Design review: a minibinder against a NusA-like factor

The target was the NusA-like transcription termination signal-binding factor from Candidatus Woesearchaeota archaeon, possibly one domain of it.

Target sequence: MVIKLNADTIFQMRLFRDITYVSCTDCFQVNNTLIFVTKKGDVGKAIGPQGRNIKTLRDKTNKNIKILEQSADCCSLIKNYLFPIKPKNCELVDQDGRQTAQIEFNSSRERRYLLDNQQRGLKELKEIVARYYSAVKDIRIL
Starting design, a 63-residue minibinder: MKYTPEEKEKIKEKKFKKLLKAKNEKEFLEIAKEMLDLFDIGDKSYEEAYYLIKWAWEKFKAQ

A model of the two together, with the target as the first chain:
């Protein structure tokens, strides 16, 4: 899918580079979270020492900031999103011609990462997955 | 709640120092989860702890 660029996106991507000295490959918003996608090797540089660049981005944009690592597939994206929680399993299953991502956690306590605050994390993750993997119609927690 | 916000920040700082000295991936991730458990998802403090951890992780993996 070709990422559609508009004036807000171009401005935010330029701001990101000016603050972090790293170019992002994509920029989009989910609710009040501004999401920047970077190459795998650039994540630490984008964040800055002890999160300094994130604080600056938040101050300048007045939005929550999320740095996502560019991923090769849907389950890799989900695993990157869940860091530092390492799920027991993540796999795509086909249900009546539709793909569902299934996540198994090592404990019920770890499920809180996606389910707390009225499933805020799960809803955000679903929007991110939908942006990059349109065949994936749902995310289910086992 | 067992801790005040001030106490949570002190515990976070102590755990971050241990995080930087983690011997292996399993130890790193366990300490990281303990740090995040101090805060509620969606709070500014949670985000700050998350990016402190993620930055340290990039250094840890580069070693």
């Amino acid at each position: 899918m070709v990422i559609k660029l508009n004036a807000d996106t171009i401005f935010q991507m330029r701001l990101f580079r000016d603050i972090t000295y790293v170019s992002c490959t994509d920029c989009f918003q989910v609710n009040n979270t501004l999401i920047f996608v970077t190459k795998k090797g650039d994540v630490g540089k984008a964040i800055g020492p002890q999160g300094r660049n994130i604080k600056t981005l938040r101050d300048k944009t007045n939005k929550n900031i999320k740095i996502l690592e560019q991923s090769a597939d849907c389950c890799s994206l989900i695993k990157n999103y869940l860091f530092p929680i390492k799920p027991k399993n993540c796999e795509l299953v086909d249900q009546d011609g539709r793909q569902t991502a299934q996540i198994e956690f090592n404990s019920s306590r770890e499920r809180r990462y996606l389910l707390d605050n009225q499933q805020r994390g799960l809803k955000e993750l679903k929007e991110i997955v939908a942006r990059y993997y349109s065949a994936v119609k749902d995310i289910r927690i086992l | 709640m067992k801790y005040t916000p001030e106490e949570k920040e002190k515990i976070k700082e102590k755990k971050f120092k241990k995080l930087l000295k983690a011997k292996n991936e399993k130890e790193f991730l366990e300490i990281a989860k303990e740090m995040l458990d101090l805060f509620d998802i969606g709070d500014k403090s949670y985000e700050e702890a998350y990016y402190l951890i993620k930055w340290a992780w990039e250094k840890f993996k580069a070693q």

Structures and binding outcomes alike were computed by a structure prediction model, not measured.

1. Logged: W55Q, in helix 3 of the binder. In the starting design, which served as the first baseline, W55 lay against target G48, P49 and Q50. Predicted affinity for the target: much worsened. Q55 touched target I47 instead and its side chain hydrogen-bonded to the backbone of G48, while the binder's Y51 lost its bond to the backbone of target I67. The likely reason is the loss of a broad aromatic surface, which one polar contact did not replace. The baseline kept W55.

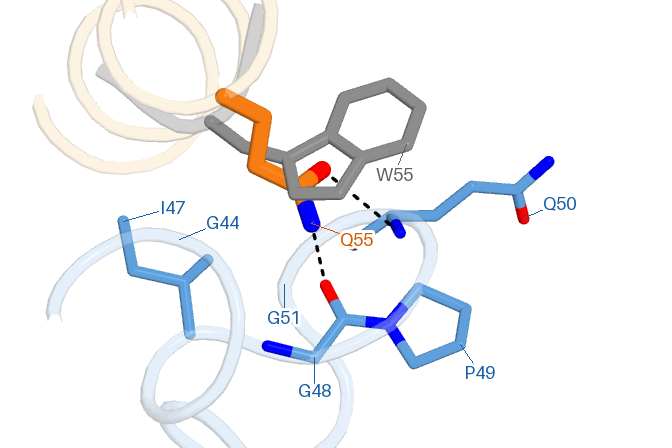
Close-up of W55Q, with the old side chain in gray, the new one in orange and target residues including G48, P49 and Q50 in blue. Only one of the repeated predictions is pictured each time, with dashes for its possible hydrogen bonds; only those that persist from model to model count as bonds in the text.

2. It is I53E, also in helix 3, whose consequences are reported here. I53 sat against the ring of target F83. Binding was predicted to worsen. E53 still touched F83, and small gains appeared elsewhere: the binder's K33 met target P84, I41 met D116 and W55 met G44. The probable cost was a negative charge placed against a nonpolar ring. The baseline was unchanged.

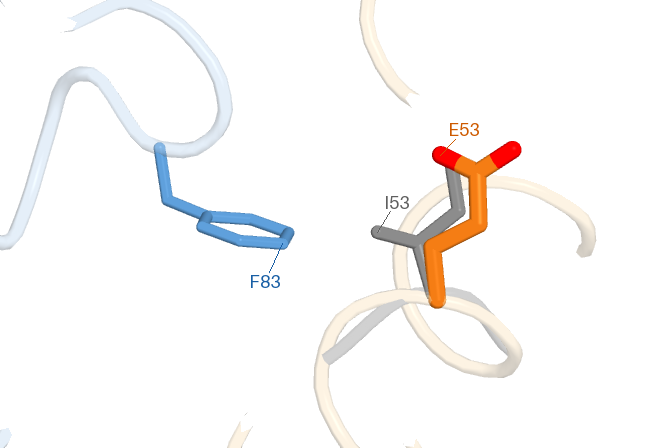
Close-up of I53E beside target F83.

3. On the matter of L29R, in helix 2, the old leucine rested on target F83 and P84. Binding was predicted to improve. R29 kept the contact with F83, reached target K86 and hydrogen-bonded through its side chain to the backbone of P84. That bond, which leucine cannot make, probably outweighed having a second positive charge near K86. L29R was carried forward into the new baseline.

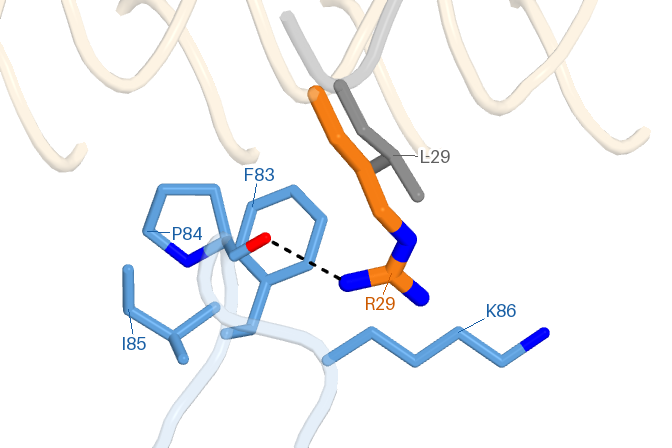
Close-up of L29R, with target F83, P84, I85 and K86.

4. K33L in the binder: this helix 2 mutation replaced a lysine that touched target I85 and formed a salt bridge with E110. The design was predicted to be about on par with the baseline. L33 touched target P84 and I85, and its backbone hydrogen-bonded to R109. Added nonpolar contact may have offset the lost charge pair. The baseline kept K33.

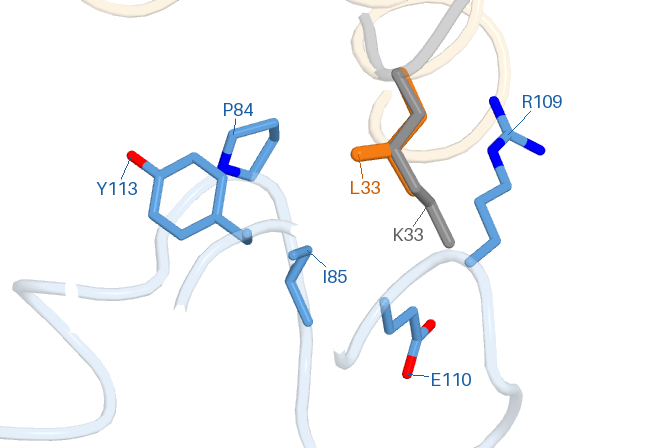
Close-up of K33L, with target P84, I85, R109, E110 and Y113.

5. Logged: Y51H, in helix 3. Y51 touched target I47 and I54, and its side chain hydrogen-bonded to the backbone of I65 and I67. Predicted affinity for the target: improved. H51 held I47 and I54, added contact with I67 and kept the bond to that residue's backbone. Nearby, the binder's K54 gained a side-chain bond to the I67 backbone, I53 met target P84 and W55 met G44, while Y50 let go of F83. Histidine is smaller than tyrosine but still aromatic and polar, which may suit this site. Y51H joined the baseline.

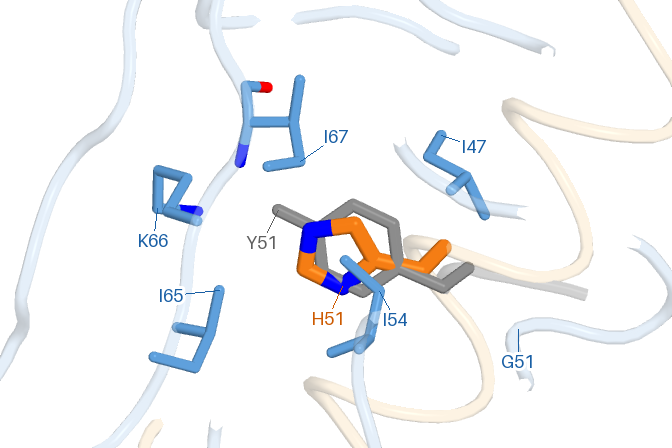
Close-up of Y51H, with target I47, I54, I65, K66 and I67 among the residues drawn.

6. It is L36K whose consequences are reported here. In helix 2, L36 lay against target P84 and Y113. Binding was predicted to worsen. K36 still touched both, but the binder's D37 lost its salt bridge with target R112, I41 moved from Y113 to N117, and I53 lost P84. A charged side chain in a largely nonpolar contact is the likely problem. L36 stayed in the baseline.

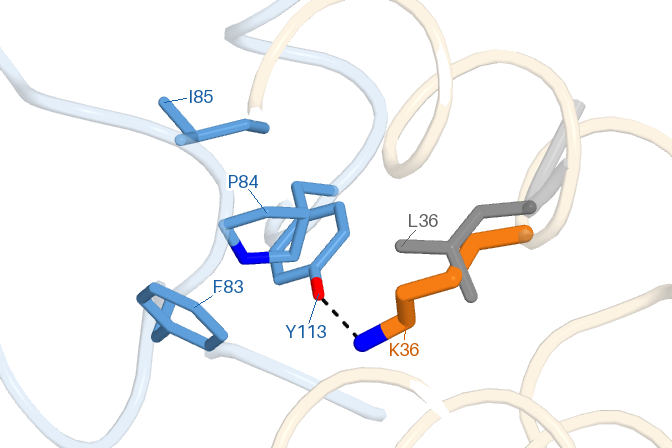
Close-up of L36K, with target F83, P84, I85 and Y113.

7. On the matter of G42Y, the loop glycine had only slight contact with target N117 and R120. Binding was predicted to suffer. Y42 made fuller contact with both, and the binder's Y50 regained F83. Against that, L36 lost target Y113, and D37 lost both its salt bridge with R112 and its hydrogen bond to Y113. The large ring probably gained less locally than it cost its neighbours. The baseline kept G42.

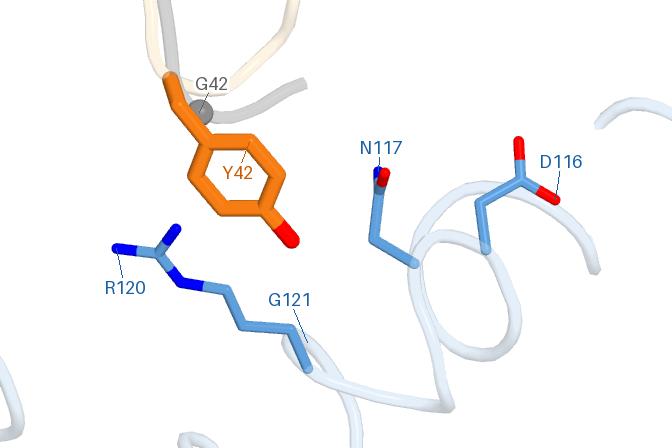
Close-up of G42Y, with target D116, N117, R120 and G121.

8. L36W and E47K in the binder: L36 touched target P84 and Y113 from helix 2, while E47, in helix 3, was only loosely near R58, I65 and K66. The design was predicted to be much poorer than the baseline. W36 kept Y113 but not P84. K47 touched target T33 and K66 and paired with E124, yet sat close to the like charge of R120. The binder's D43 gained a salt bridge with R120 and a hydrogen bond to N64, but D37 lost R112 and Y113, and I41 lost Y113. Adding positive charge near basic target residues may have hurt, though the two mutations cannot be separated. Neither was kept.

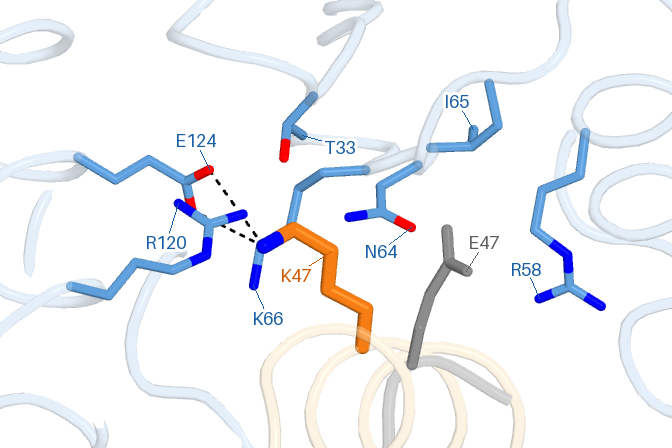
Close-up of E47K, with target R58, K66, R120 and E124 among the residues drawn.

9. Logged: K33R with I41V. K33, in helix 2, touched target I85 and paired with E110. I41, in the loop, touched Y113 and D116, with a backbone hydrogen bond to N117. Predicted affinity for the target: improved. R33 repeated the lysine's contacts. V41 kept those of I41 and added R112. Elsewhere in the binder, the G42 backbone bonded to target R120, Y46 met Y113 and Y50 met K66, while W55 lost its bond to the G48 backbone. Preserved charge at 33 and a slightly smaller nonpolar residue at 41 fit the result, but their shares are unknown. Both entered the baseline.

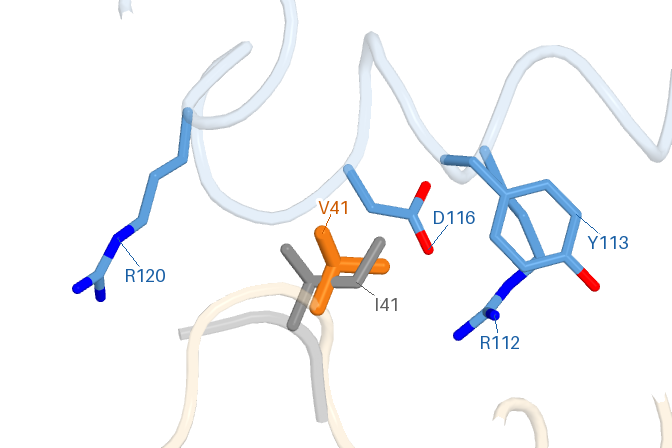
Close-up of I41V, with target R112, Y113, D116 and R120.

10. It is D37E with L52Q whose consequences are reported here. D37, in helix 2, paired with target R112 and hydrogen-bonded to Y113; L52, in helix 3, lay against Q50. Binding was predicted to worsen greatly. E37 paired with target R109 instead, and Q52 still touched Q50. The binder's V41 lost R112, Y113 and D116, despite new contacts from E30 and R33 to R109 and from E48 to R58. The longer acid at 37 may have shifted the charge pairing, but the pair does not isolate it. The baseline was unchanged.

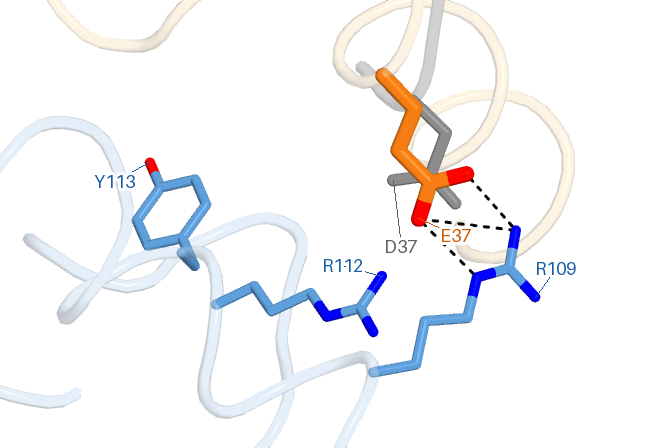
Close-up of D37E, with target R109, R112 and Y113.

11. On the matter of L36A with D43H, L36 touched target P84 and Y113, while D43, in the loop, only grazed N117. Binding was predicted to suffer badly. A36 kept Y113 alone, and H43 had no lasting target contact. The binder's D37 gained R109, but V41 lost R112 and D116, and the G42 backbone lost its bond to R120. Alanine's small size probably left P84 uncovered; what D43H contributed is unclear. Neither mutation was kept.

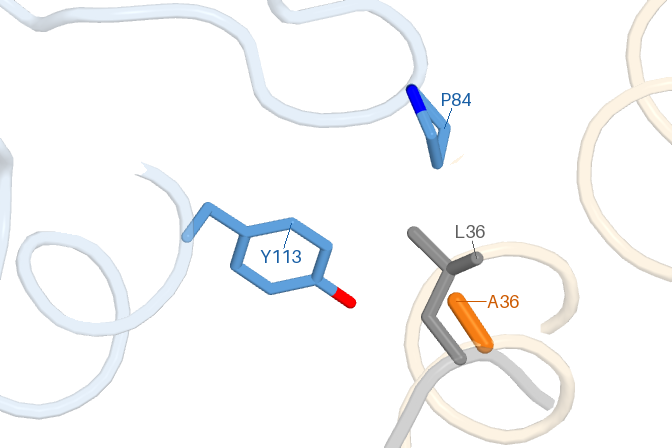
Close-up of L36A, with target P84 and Y113.

12. K54I in the binder: K54, in helix 3, touched target V43, I47 and F83, and its side chain hydrogen-bonded to the backbone of I67. The design was predicted to be poorer than the baseline. I54 kept the three nonpolar contacts but lost the bond, which its side chain cannot form, and that is the likely reason. The binder's Y50 also lost target K66. K54 stayed.

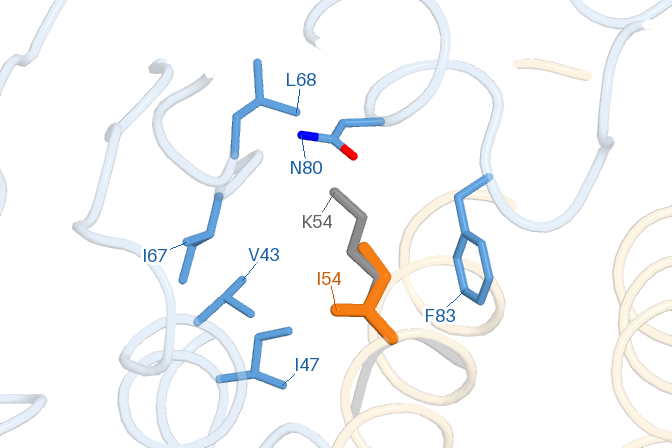
Close-up of K54I, with target V43, I47, I67 and F83 among the residues drawn.

13. Logged: R29E with E47P. R29 touched target F83 and K86 and bonded to the P84 backbone; E47 formed a salt bridge with K66. Predicted affinity for the target: much worsened. E29 paired with target K86 but lost F83 and P84, and P47 only brushed I65. The binder's F16, E25 and D37 gained Q50, K86 and R109 respectively, while the backbone bonds from V41 to N117 and from G42 to R120 disappeared, as did Y50's contact with K66. Uncharged proline cannot pair with K66, but the damage cannot be divided between the mutations. The baseline kept R29 and E47.

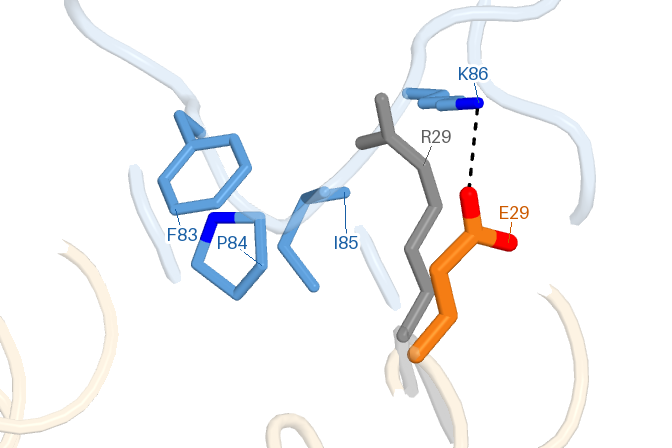
Close-up of R29E, with target F83, P84, I85 and K86.

14. It is G42N whose consequences are reported here. The backbone of G42 hydrogen-bonded to target R120. Binding was predicted to worsen greatly. N42 still bonded to R120, now through its side chain, and the binder's E25, D37 and E47 gained salt bridges with K86, R109 and R58. However, L36 lost target Y113, and D37 lost R112 and Y113. Even a modest side chain may be too large here, though the contacts alone do not account for so big a drop. G42 stayed.

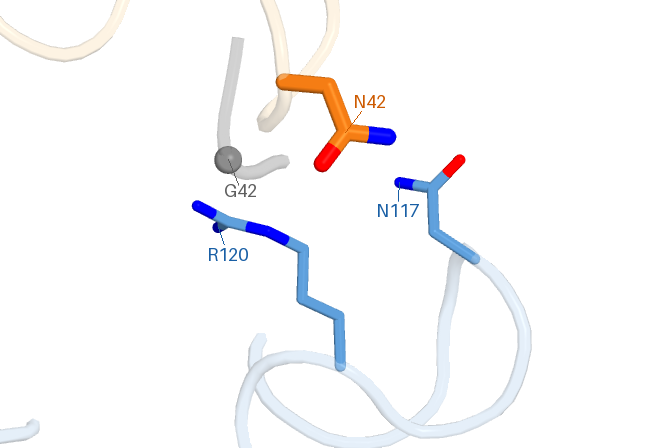
Close-up of G42N, with target N117 and R120.

15. On the matter of I53V, the isoleucine in helix 3 now lay against target P84. Binding was predicted to suffer badly. V53 touched both F83 and P84, so its own contacts do not explain the result. Farther off, the binder's V41 lost target R112 and D116, and the G42 backbone lost R120. Valine's smaller size may matter, but the link is uncertain. The baseline kept I53.

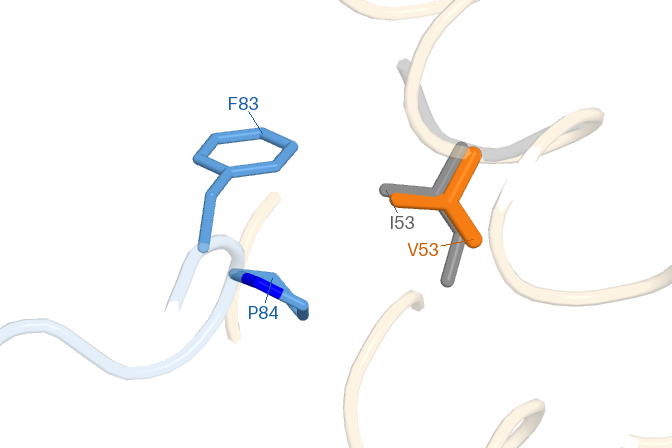
Close-up of I53V, with target F83 and P84.

16. R33L in the binder: R33 touched target I85 and paired with E110. The design was predicted to be poorer than the baseline. L33 touched I85, R109 and Y113, with a backbone hydrogen bond to Y113. The binder's D37 traded target R112 for R109, V41 lost R112 and Y50 lost K66. Leucine cannot pair with E110, but K33L gave up the same pairing at little predicted cost, so the cause remains open. R33 was retained.

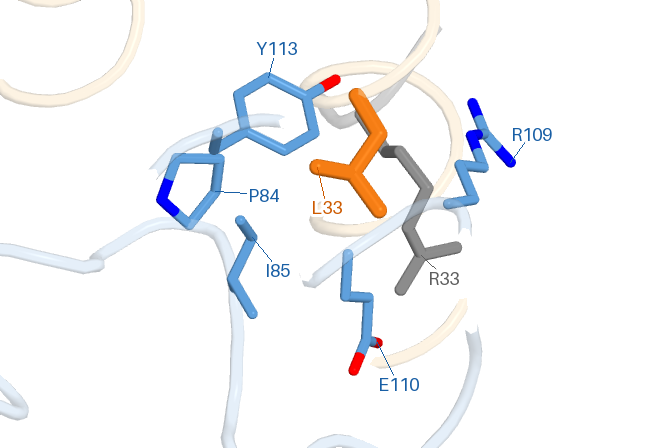
Close-up of R33L, with target P84, I85, R109, E110 and Y113.

17. Logged: R29Q with H51F. R29 touched target F83 and K86 and bonded to the P84 backbone; H51 touched I47, I54 and K66 and bonded to the I67 backbone. Predicted affinity for the target: much worsened. Q29 had only slight contact with P84 and K86. F51 kept its neighbours and added I65, but lost the hydrogen bond. The binder's E47 and Y50 both lost K66, and Y50 lost its bond to the Y81 backbone; gains from F16 to Q50, D37 to R109 and Y50 to F83 did not compensate. Lost polar contacts are a likely factor, though neither mutation was tested alone. Neither was kept.

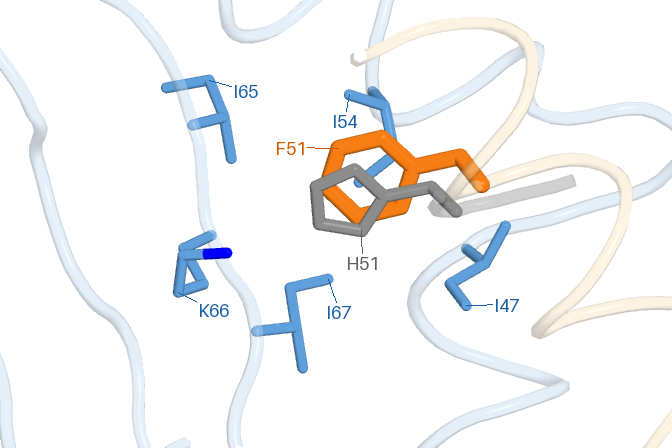
Close-up of H51F, with target I47, I54, I65, K66 and I67.

The best design was therefore the starting one with L29R, Y51H, K33R and I41V, predicted to bind far better than the start.

Final sequence: MKYTPEEKEKIKEKKFKKLLKAKNEKEFREIAREMLDLFDVGDKSYEEAYHLIKWAWEKFKAQ

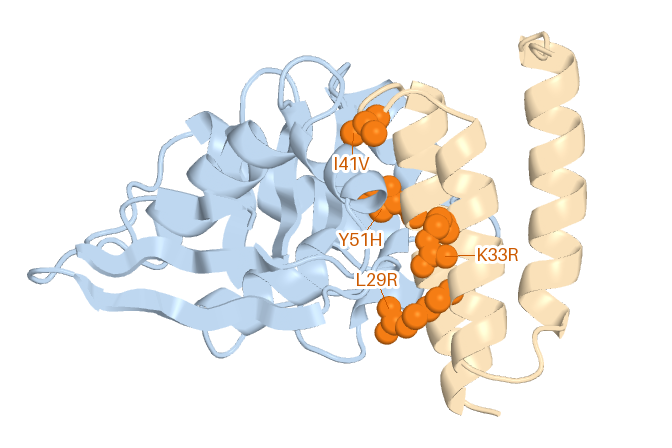
The whole final complex, with the target in pale blue, the binder in pale orange and the side chains that differ from the start as orange spheres.

What this target wants from a binder, as far as the predictions favor it, is nonpolar contact edged with well-placed polar groups. Around target F83 and P84, they favor arginine at 29, leucine at 36 and isoleucine at 53. Leucine at 29 was poorer, as were lysine at 36 and glutamate or valine at 53. Tryptophan or alanine at 36 appeared only in poorer paired designs.

In helix 3, the predictions favor broad, aromatic W55 against target G48 and P49, lysine at 54, and histidine over tyrosine at 51, the last two bonding to the I67 backbone. Phenylalanine at 51 is doubtful, having been tried only alongside R29Q.

At the other edge, arginine at 33 pairs with target E110, aspartate at 37 with R112, and glutamate at 47 with K66. Leucine at 33 was neutral in place of lysine but poorer in place of arginine; the evidence at 37 and 47 comes only from paired mutations. Valine at 41 looks suitable, though it arrived with K33R. Glycine at 42 is best left alone, since both replacements were predicted to be worse. Above all, avoid judging a mutation by its new contacts alone: several poorer designs gained contacts at the changed residue while losing them elsewhere.